Scientist: What surface does this minibinder cover on its target, a bacterial lipocalin-like domain-containing protein?

Colleague: It covers a patch of strands bearing aromatic and small side chains, along with the surrounding loops, one of them rich in proline. Every structure and effect described here is computed rather than measured.

Scientist: The target sequence is: MPFKLLAFLSYTFGLIAHAATPAAPAPAAAVLLGTWQVDLRPTPDAPPYFQELVITAVDGQTFTGTFYGAPLSEGRLNTAWGTVRIAFATADGSGPYHHSAVLKGDTLEGLTNSTGRDFLAYWSAKKP

The starting binder, 64 residues long, is: NIKEIEKEIEFIREALGDDLSLEVNFYLSWYDAAFEAGDKKSYEKAGRFLLQALRKQYLAYLAQ

How do they meet?

Colleague: Mainly through the binder's second helix. Its Leu22 lies against target Tyr68, Tyr97 and Phe119, its Phe26 sits mid-interface, and its Trp30 and Ala33 follow the proline-rich loop.

Scientist: The first round changes Ala33 to Lys, where the binder's alanine touches target Pro47. How does its affinity compare with the starting design's?

Colleague: It is predicted to fall short, so the start remains the current lead. The variant cannot be placed reliably on the target, leaving no contacts to explain the loss.

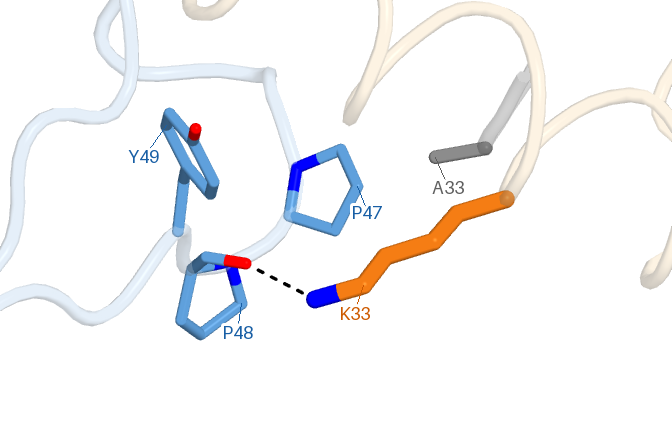
Ala33 to Lys, with the old side chain gray, the new one orange, and target Pro47, Pro48 and Tyr49 blue. The close-ups each come from a single predicted structure, whose polar contacts are dashed; a bond that most other predictions lack is treated as absent in the text.

Scientist: How does changing that same Ala33 to Trp alter the interaction?

Colleague: The predicted interaction is enhanced, and this becomes the current lead. Trp33 keeps target Pro47 and also reaches Asp45 and Ala46. Its broad ring probably covers loop surface that a methyl group leaves exposed.

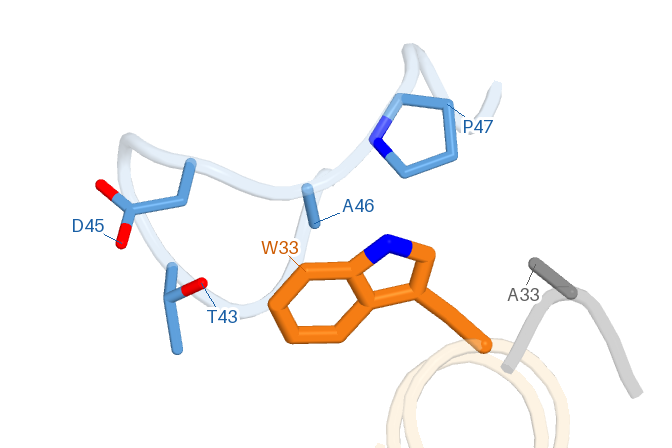
Ala33 to Trp, beside target Thr43, Asp45, Ala46 and Pro47.

Scientist: Binder Glu23, in the second helix, touches target Tyr97 and Phe119, and its backbone hydrogen-bonds to Tyr97. Summarise the binding consequence of Glu23 to Met.

Colleague: Greatly reduced binding is predicted, so Glu23 stays. No dependable bound arrangement emerges. Methionine removes a negative charge, which may matter here, but the cause is uncertain.

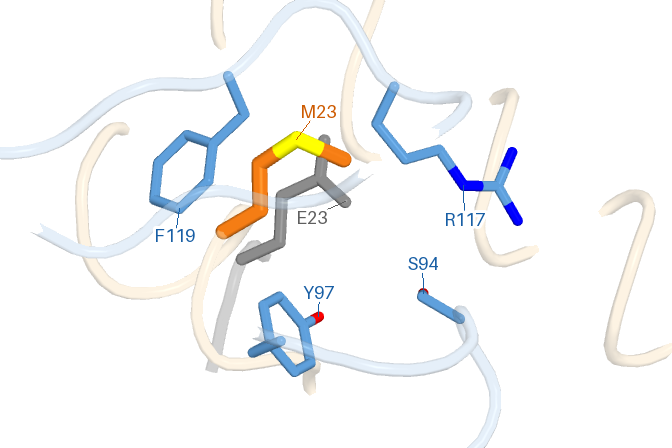
Glu23 to Met, with target Ser94, Tyr97, Arg117 and Phe119.

Scientist: Ser21, in a binder loop, touches and hydrogen-bonds to target Ser94. How does Ser21 to Asn compare with the current lead?

Colleague: Its predicted affinity is lower, and serine is kept. Asn21 preserves both contacts, but others shift: the backbone bond to target Tyr97 passes from binder Glu23 to Leu22, and Trp33 loses target Ala46. The larger side chain may nudge the helix into a less favorable position.

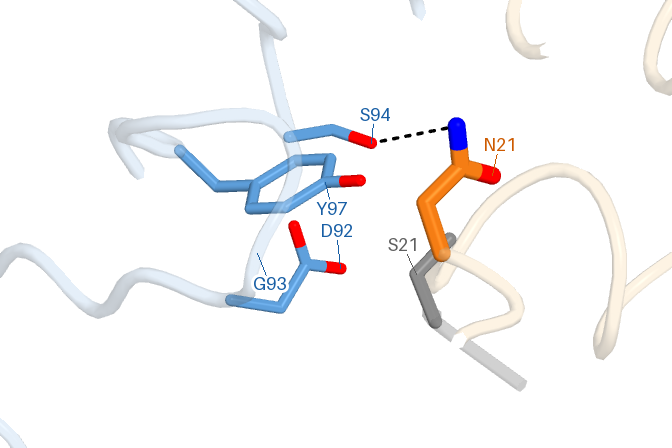
Ser21 to Asn, near target Asp92, Gly93, Ser94 and Tyr97.

Scientist: What does Ser21 to Gln, at that same contact with target Ser94, do to the interaction?

Colleague: The modelled interaction is sharply diminished, and the substitution is dropped. There is no trustworthy placement to inspect. Since the longer amide fares worse than the shorter one, room beside this target loop may be limited.

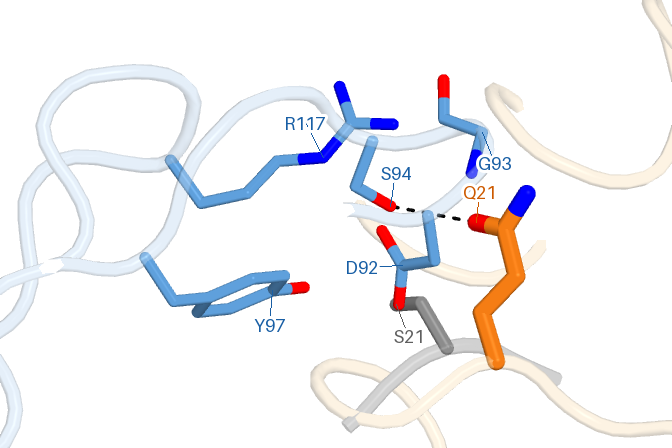
Ser21 to Gln, near target Asp92, Gly93, Ser94, Tyr97 and Arg117.

Scientist: Binder Phe26 rests against target Pro42, Phe119 and Ala121. What is the consequence of Phe26 to Met?

Colleague: Greatly enhanced binding is predicted, making this the current lead. Met26 holds those three partners and adds target Leu40 and Tyr49. A flexible side chain probably fits this hydrophobic patch better than a rigid ring. Elsewhere, binder Leu22 gains a backbone bond to target Tyr97, and binder Tyr27 and Trp30 make new contact with the proline-rich loop, while Ser21 lets go of target Ser94.

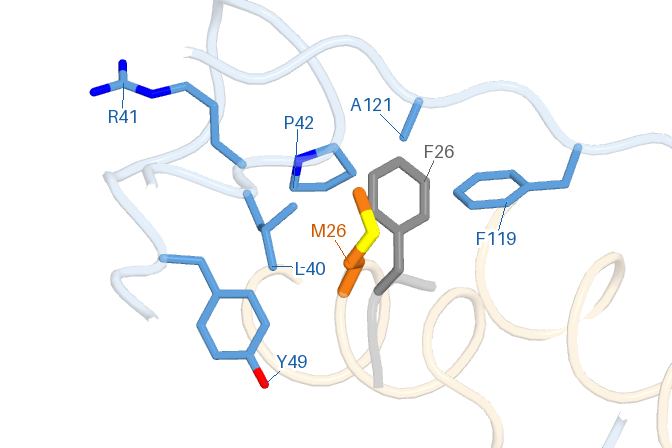
Phe26 to Met, among target Leu40, Arg41, Pro42, Tyr49, Phe119 and Ala121.

Scientist: Asp19, in a binder loop, only grazes target Gly93. How does Asp19 to Leu compare in affinity?

Colleague: It closely matches the current lead in the prediction and is not carried forward. Leu19 finds no lasting partner, so the position probably contributes little to the interface.

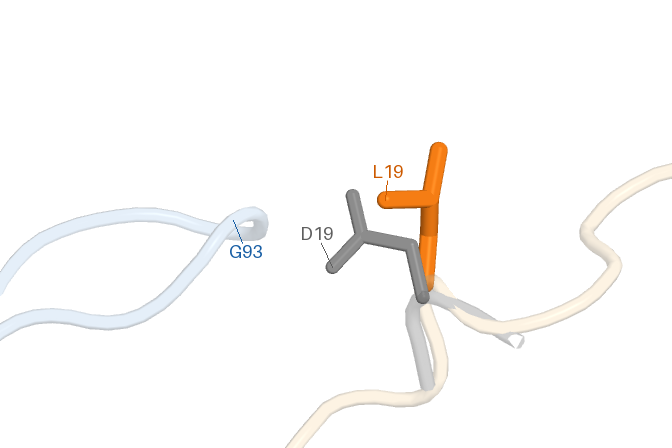
Asp19 to Leu, with target Gly93.

Scientist: Binder Leu22 now lies against target Tyr68 and Tyr97, with backbone hydrogen bonds to Asp92 and Tyr97. How does Leu22 to Tyr alter the interaction?

Colleague: The computed interaction is much diminished, so leucine stays. Tyr22 touches additional target residues, Leu40, Phe67, Thr112 and Phe119, and hydrogen-bonds to Thr112, but loses the backbone bond to Tyr97. The bulky ring may keep the helix from seating properly, however much surface it reaches.

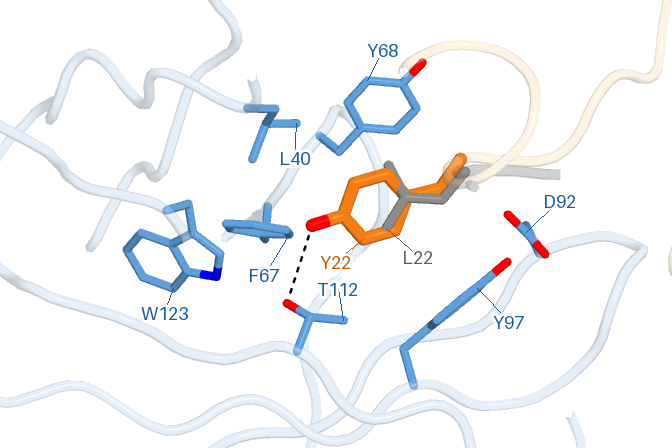
Leu22 to Tyr, among target Leu40, Phe67, Tyr68, Asp92, Tyr97 and Thr112.

Scientist: In the current lead, Trp33 touches only target Pro47. Summarise the effect of Trp33 to Lys.

Colleague: Enhanced binding is predicted, and this variant becomes the current lead. Lys33 lies along Pro47 and hydrogen-bonds to the backbone of target Pro48. Lysine lost in the first round, in a sequence differing from this one only by having Phe26. Met26 may therefore seat the helix so that the lysine's amino group can reach the loop.

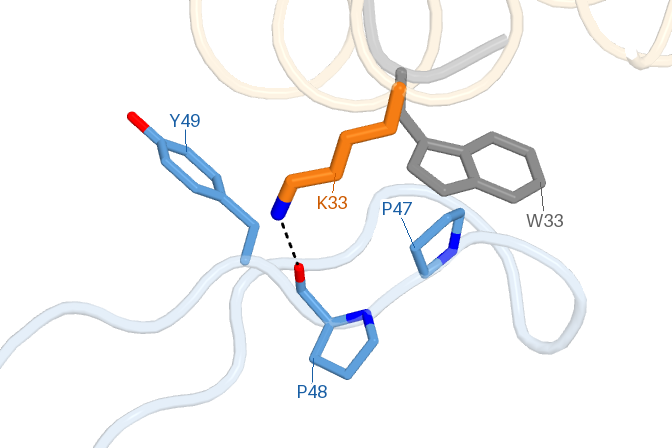
Trp33 to Lys, beside target Pro47, Pro48 and Tyr49.

Scientist: With Lys33 engaging target Pro47 and Pro48, how does Lys33 to Tyr compare?

Colleague: It falls short in predicted affinity, and lysine remains. Tyr33 touches Pro47 but lacks the bond to Pro48, a likely reason for the loss. A salt bridge appears between binder Lys45 and target Asp45 without making up the difference.

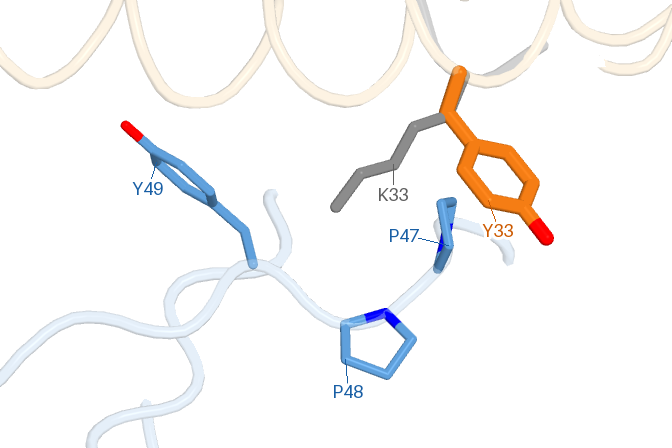
Lys33 to Tyr, beside target Pro47, Pro48 and Tyr49.

Scientist: Leu59, in the binder's third helix, has no consistent contact with the target. State how Leu59 to Lys alters the interaction.

Colleague: It leaves the predicted interaction essentially unaltered, and the current lead stands. Lys59 does not engage the target either, which probably explains why the added charge matters so little.

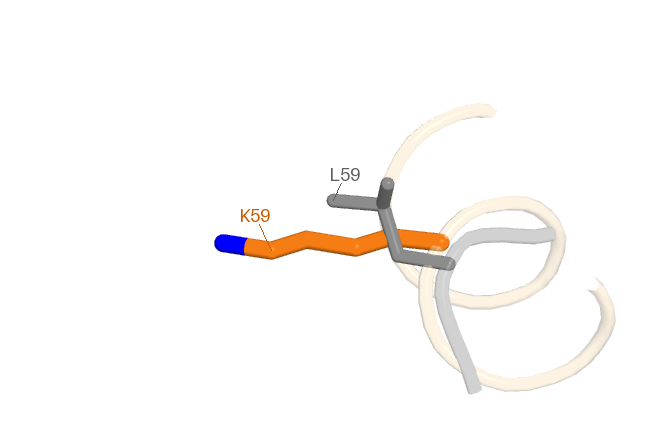
Leu59 to Lys, with no target residue close enough to be drawn.

Scientist: Back at the binder lysine that touches target Pro47 and bonds to Pro48, what follows from Lys33 to Leu?

Colleague: Reduced binding is expected, so lysine is retained. Leu33 keeps the Pro47 contact, and binder Lys45 again pairs with target Asp45. Leucine's side chain cannot donate a hydrogen bond, which supports the idea that the link to Pro48 is valuable once Met26 is present.

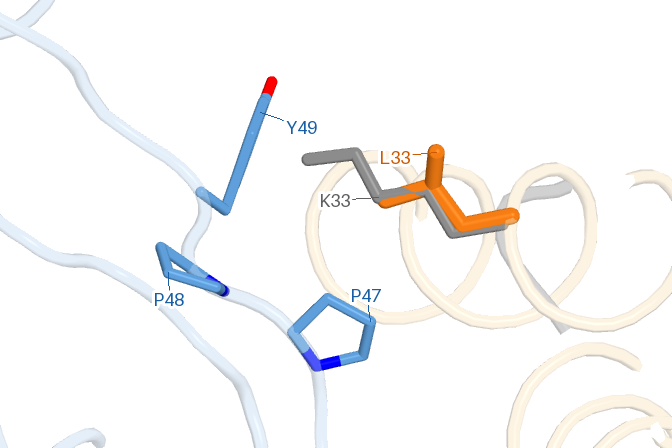
Lys33 to Leu, beside target Pro47, Pro48 and Tyr49.

Scientist: Binder Trp30 covers target Pro42, Thr43 and Ala46. How does Trp30 to His measure up against the current lead?

Colleague: Its modelled affinity is lower, and tryptophan stays. His30 keeps Pro42 and Ala46 but trades Thr43 for Pro47, and the binder's Lys45 salt bridge appears here too. The smaller, more polar ring probably covers this loop less effectively.

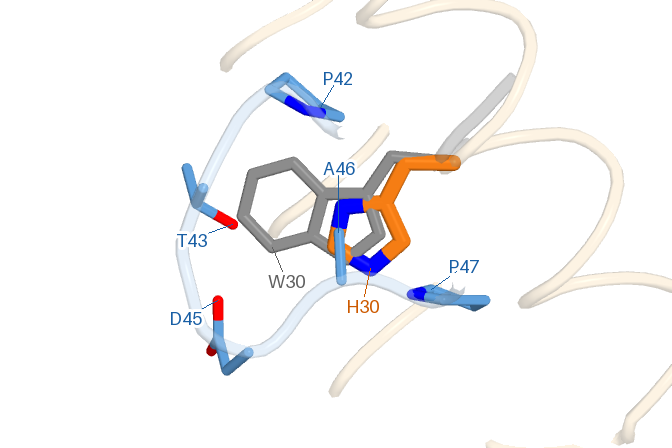
Trp30 to His, along target Pro42, Thr43, Asp45, Ala46 and Pro47.

Scientist: Tyr27, in the binder's second helix, leans on target Pro42. How does Tyr27 to Met change the interaction?

Colleague: The computed interaction is about the same, so Tyr27 is kept. Met27 also meets Pro42, suggesting that either side chain supplies enough nonpolar surface.

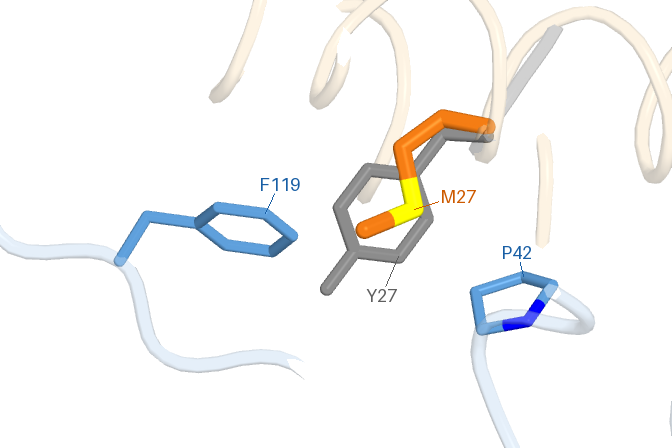
Tyr27 to Met, with target Pro42 and Phe119.

Scientist: Gln57, in the binder's third helix, hydrogen-bonds to target Ser94. Summarise the consequence of Gln57 to Asn.

Colleague: Reduced binding is predicted, and glutamine remains. Asn57 bonds to both Ser94 and Arg117 of the target, and the binder's Lys45 salt bridge forms. However, binder Leu22 loses its backbone bond to target Asp92, and binder Lys56 loses its bond to the backbone of target Asp118. The shorter amide may reach its partners only by shifting the binder.

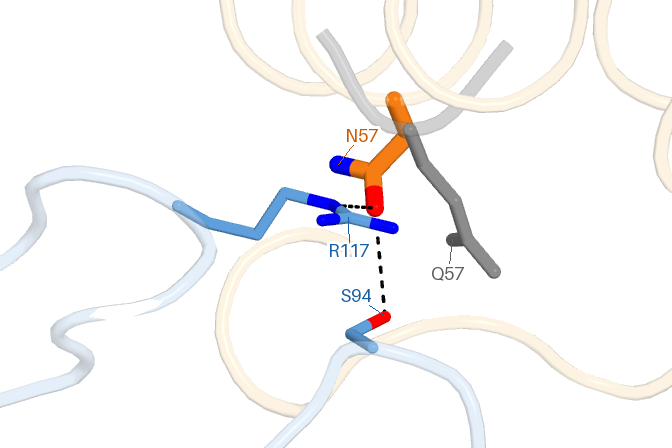
Gln57 to Asn, with target Ser94 and Arg117.

Scientist: Binder Glu23 now touches only target Phe119. How does Glu23 to Leu compare in affinity?

Colleague: It is predicted to fall far short, so glutamate stays. Leu23 still touches Phe119, and binder Lys45 gains its salt bridge, so the contacts do not explain the drop. With methionine also faring badly, the negative charge may be useful near target Arg117, although no salt bridge to that arginine is modelled.

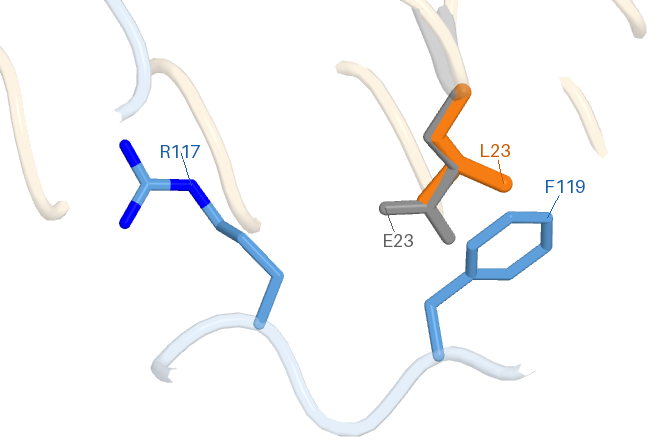
Glu23 to Leu, with target Arg117 and Phe119.

Scientist: Binder Leu22 still meets target Tyr68 and Tyr97, its backbone bonded to Asp92 and Tyr97. What does Leu22 to Thr do to the interaction?

Colleague: The predicted interaction is greatly diminished, and leucine is kept. Thr22 touches both tyrosines and hydrogen-bonds to Asp92, and the binder's Lys45 salt bridge appears, but both backbone bonds are gone. A small, polar, beta-branched residue probably fits this aromatic site poorly. As with tyrosine, the loss coincides with a missing backbone bond to Tyr97.

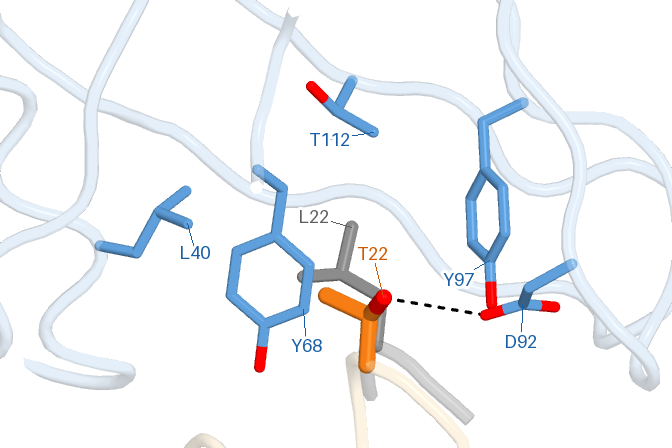
Leu22 to Thr, among target Leu40, Tyr68, Asp92, Tyr97 and Thr112.

Scientist: Which design ranks best overall?

Colleague: The one carrying Phe26 to Met and Ala33 to Lys, which is predicted to bind far better than the start and has a confidently modelled interface. Its sequence is: NIKEIEKEIEFIREALGDDLSLEVNMYLSWYDKAFEAGDKKSYEKAGRFLLQALRKQYLAYLAQ

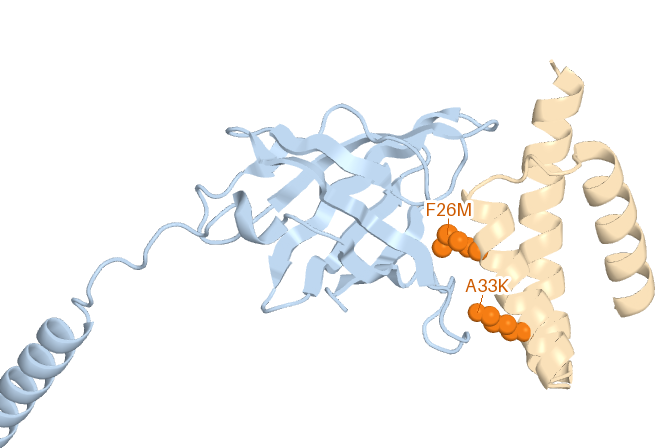
The whole final complex, with the target pale blue, the binder pale orange, and the substituted Met26 and Lys33 side chains as orange spheres.

Scientist: What does this target want from a binder?

Colleague: The predictions favor a helix with well-fitted hydrophobic side chains: leucine at 22 against target Tyr68 and Tyr97, flexible methionine at 26 in the central patch, and broad tryptophan at 30 over the proline-rich loop. Around these, they favor glutamate at 23, glutamine at 57 reaching target Ser94, and, alongside Met26, lysine at 33 bonding to the backbone of target Pro48. Binder positions 19, 27 and 59 each tolerate the one substitution tried.

They disfavor tyrosine or threonine at 22, hydrophobic replacements at 23, a smaller ring at 30, a shorter amide at 57 and, at least with Phe26 present, amides at 21. Extra contacts alone are no guide: the salt bridge to target Asp45 appears only in variants predicted to bind less well than the current lead. The predictions instead favor side chains that fit while preserving the hydrogen bonds from the binder's backbone to target Asp92 and Tyr97.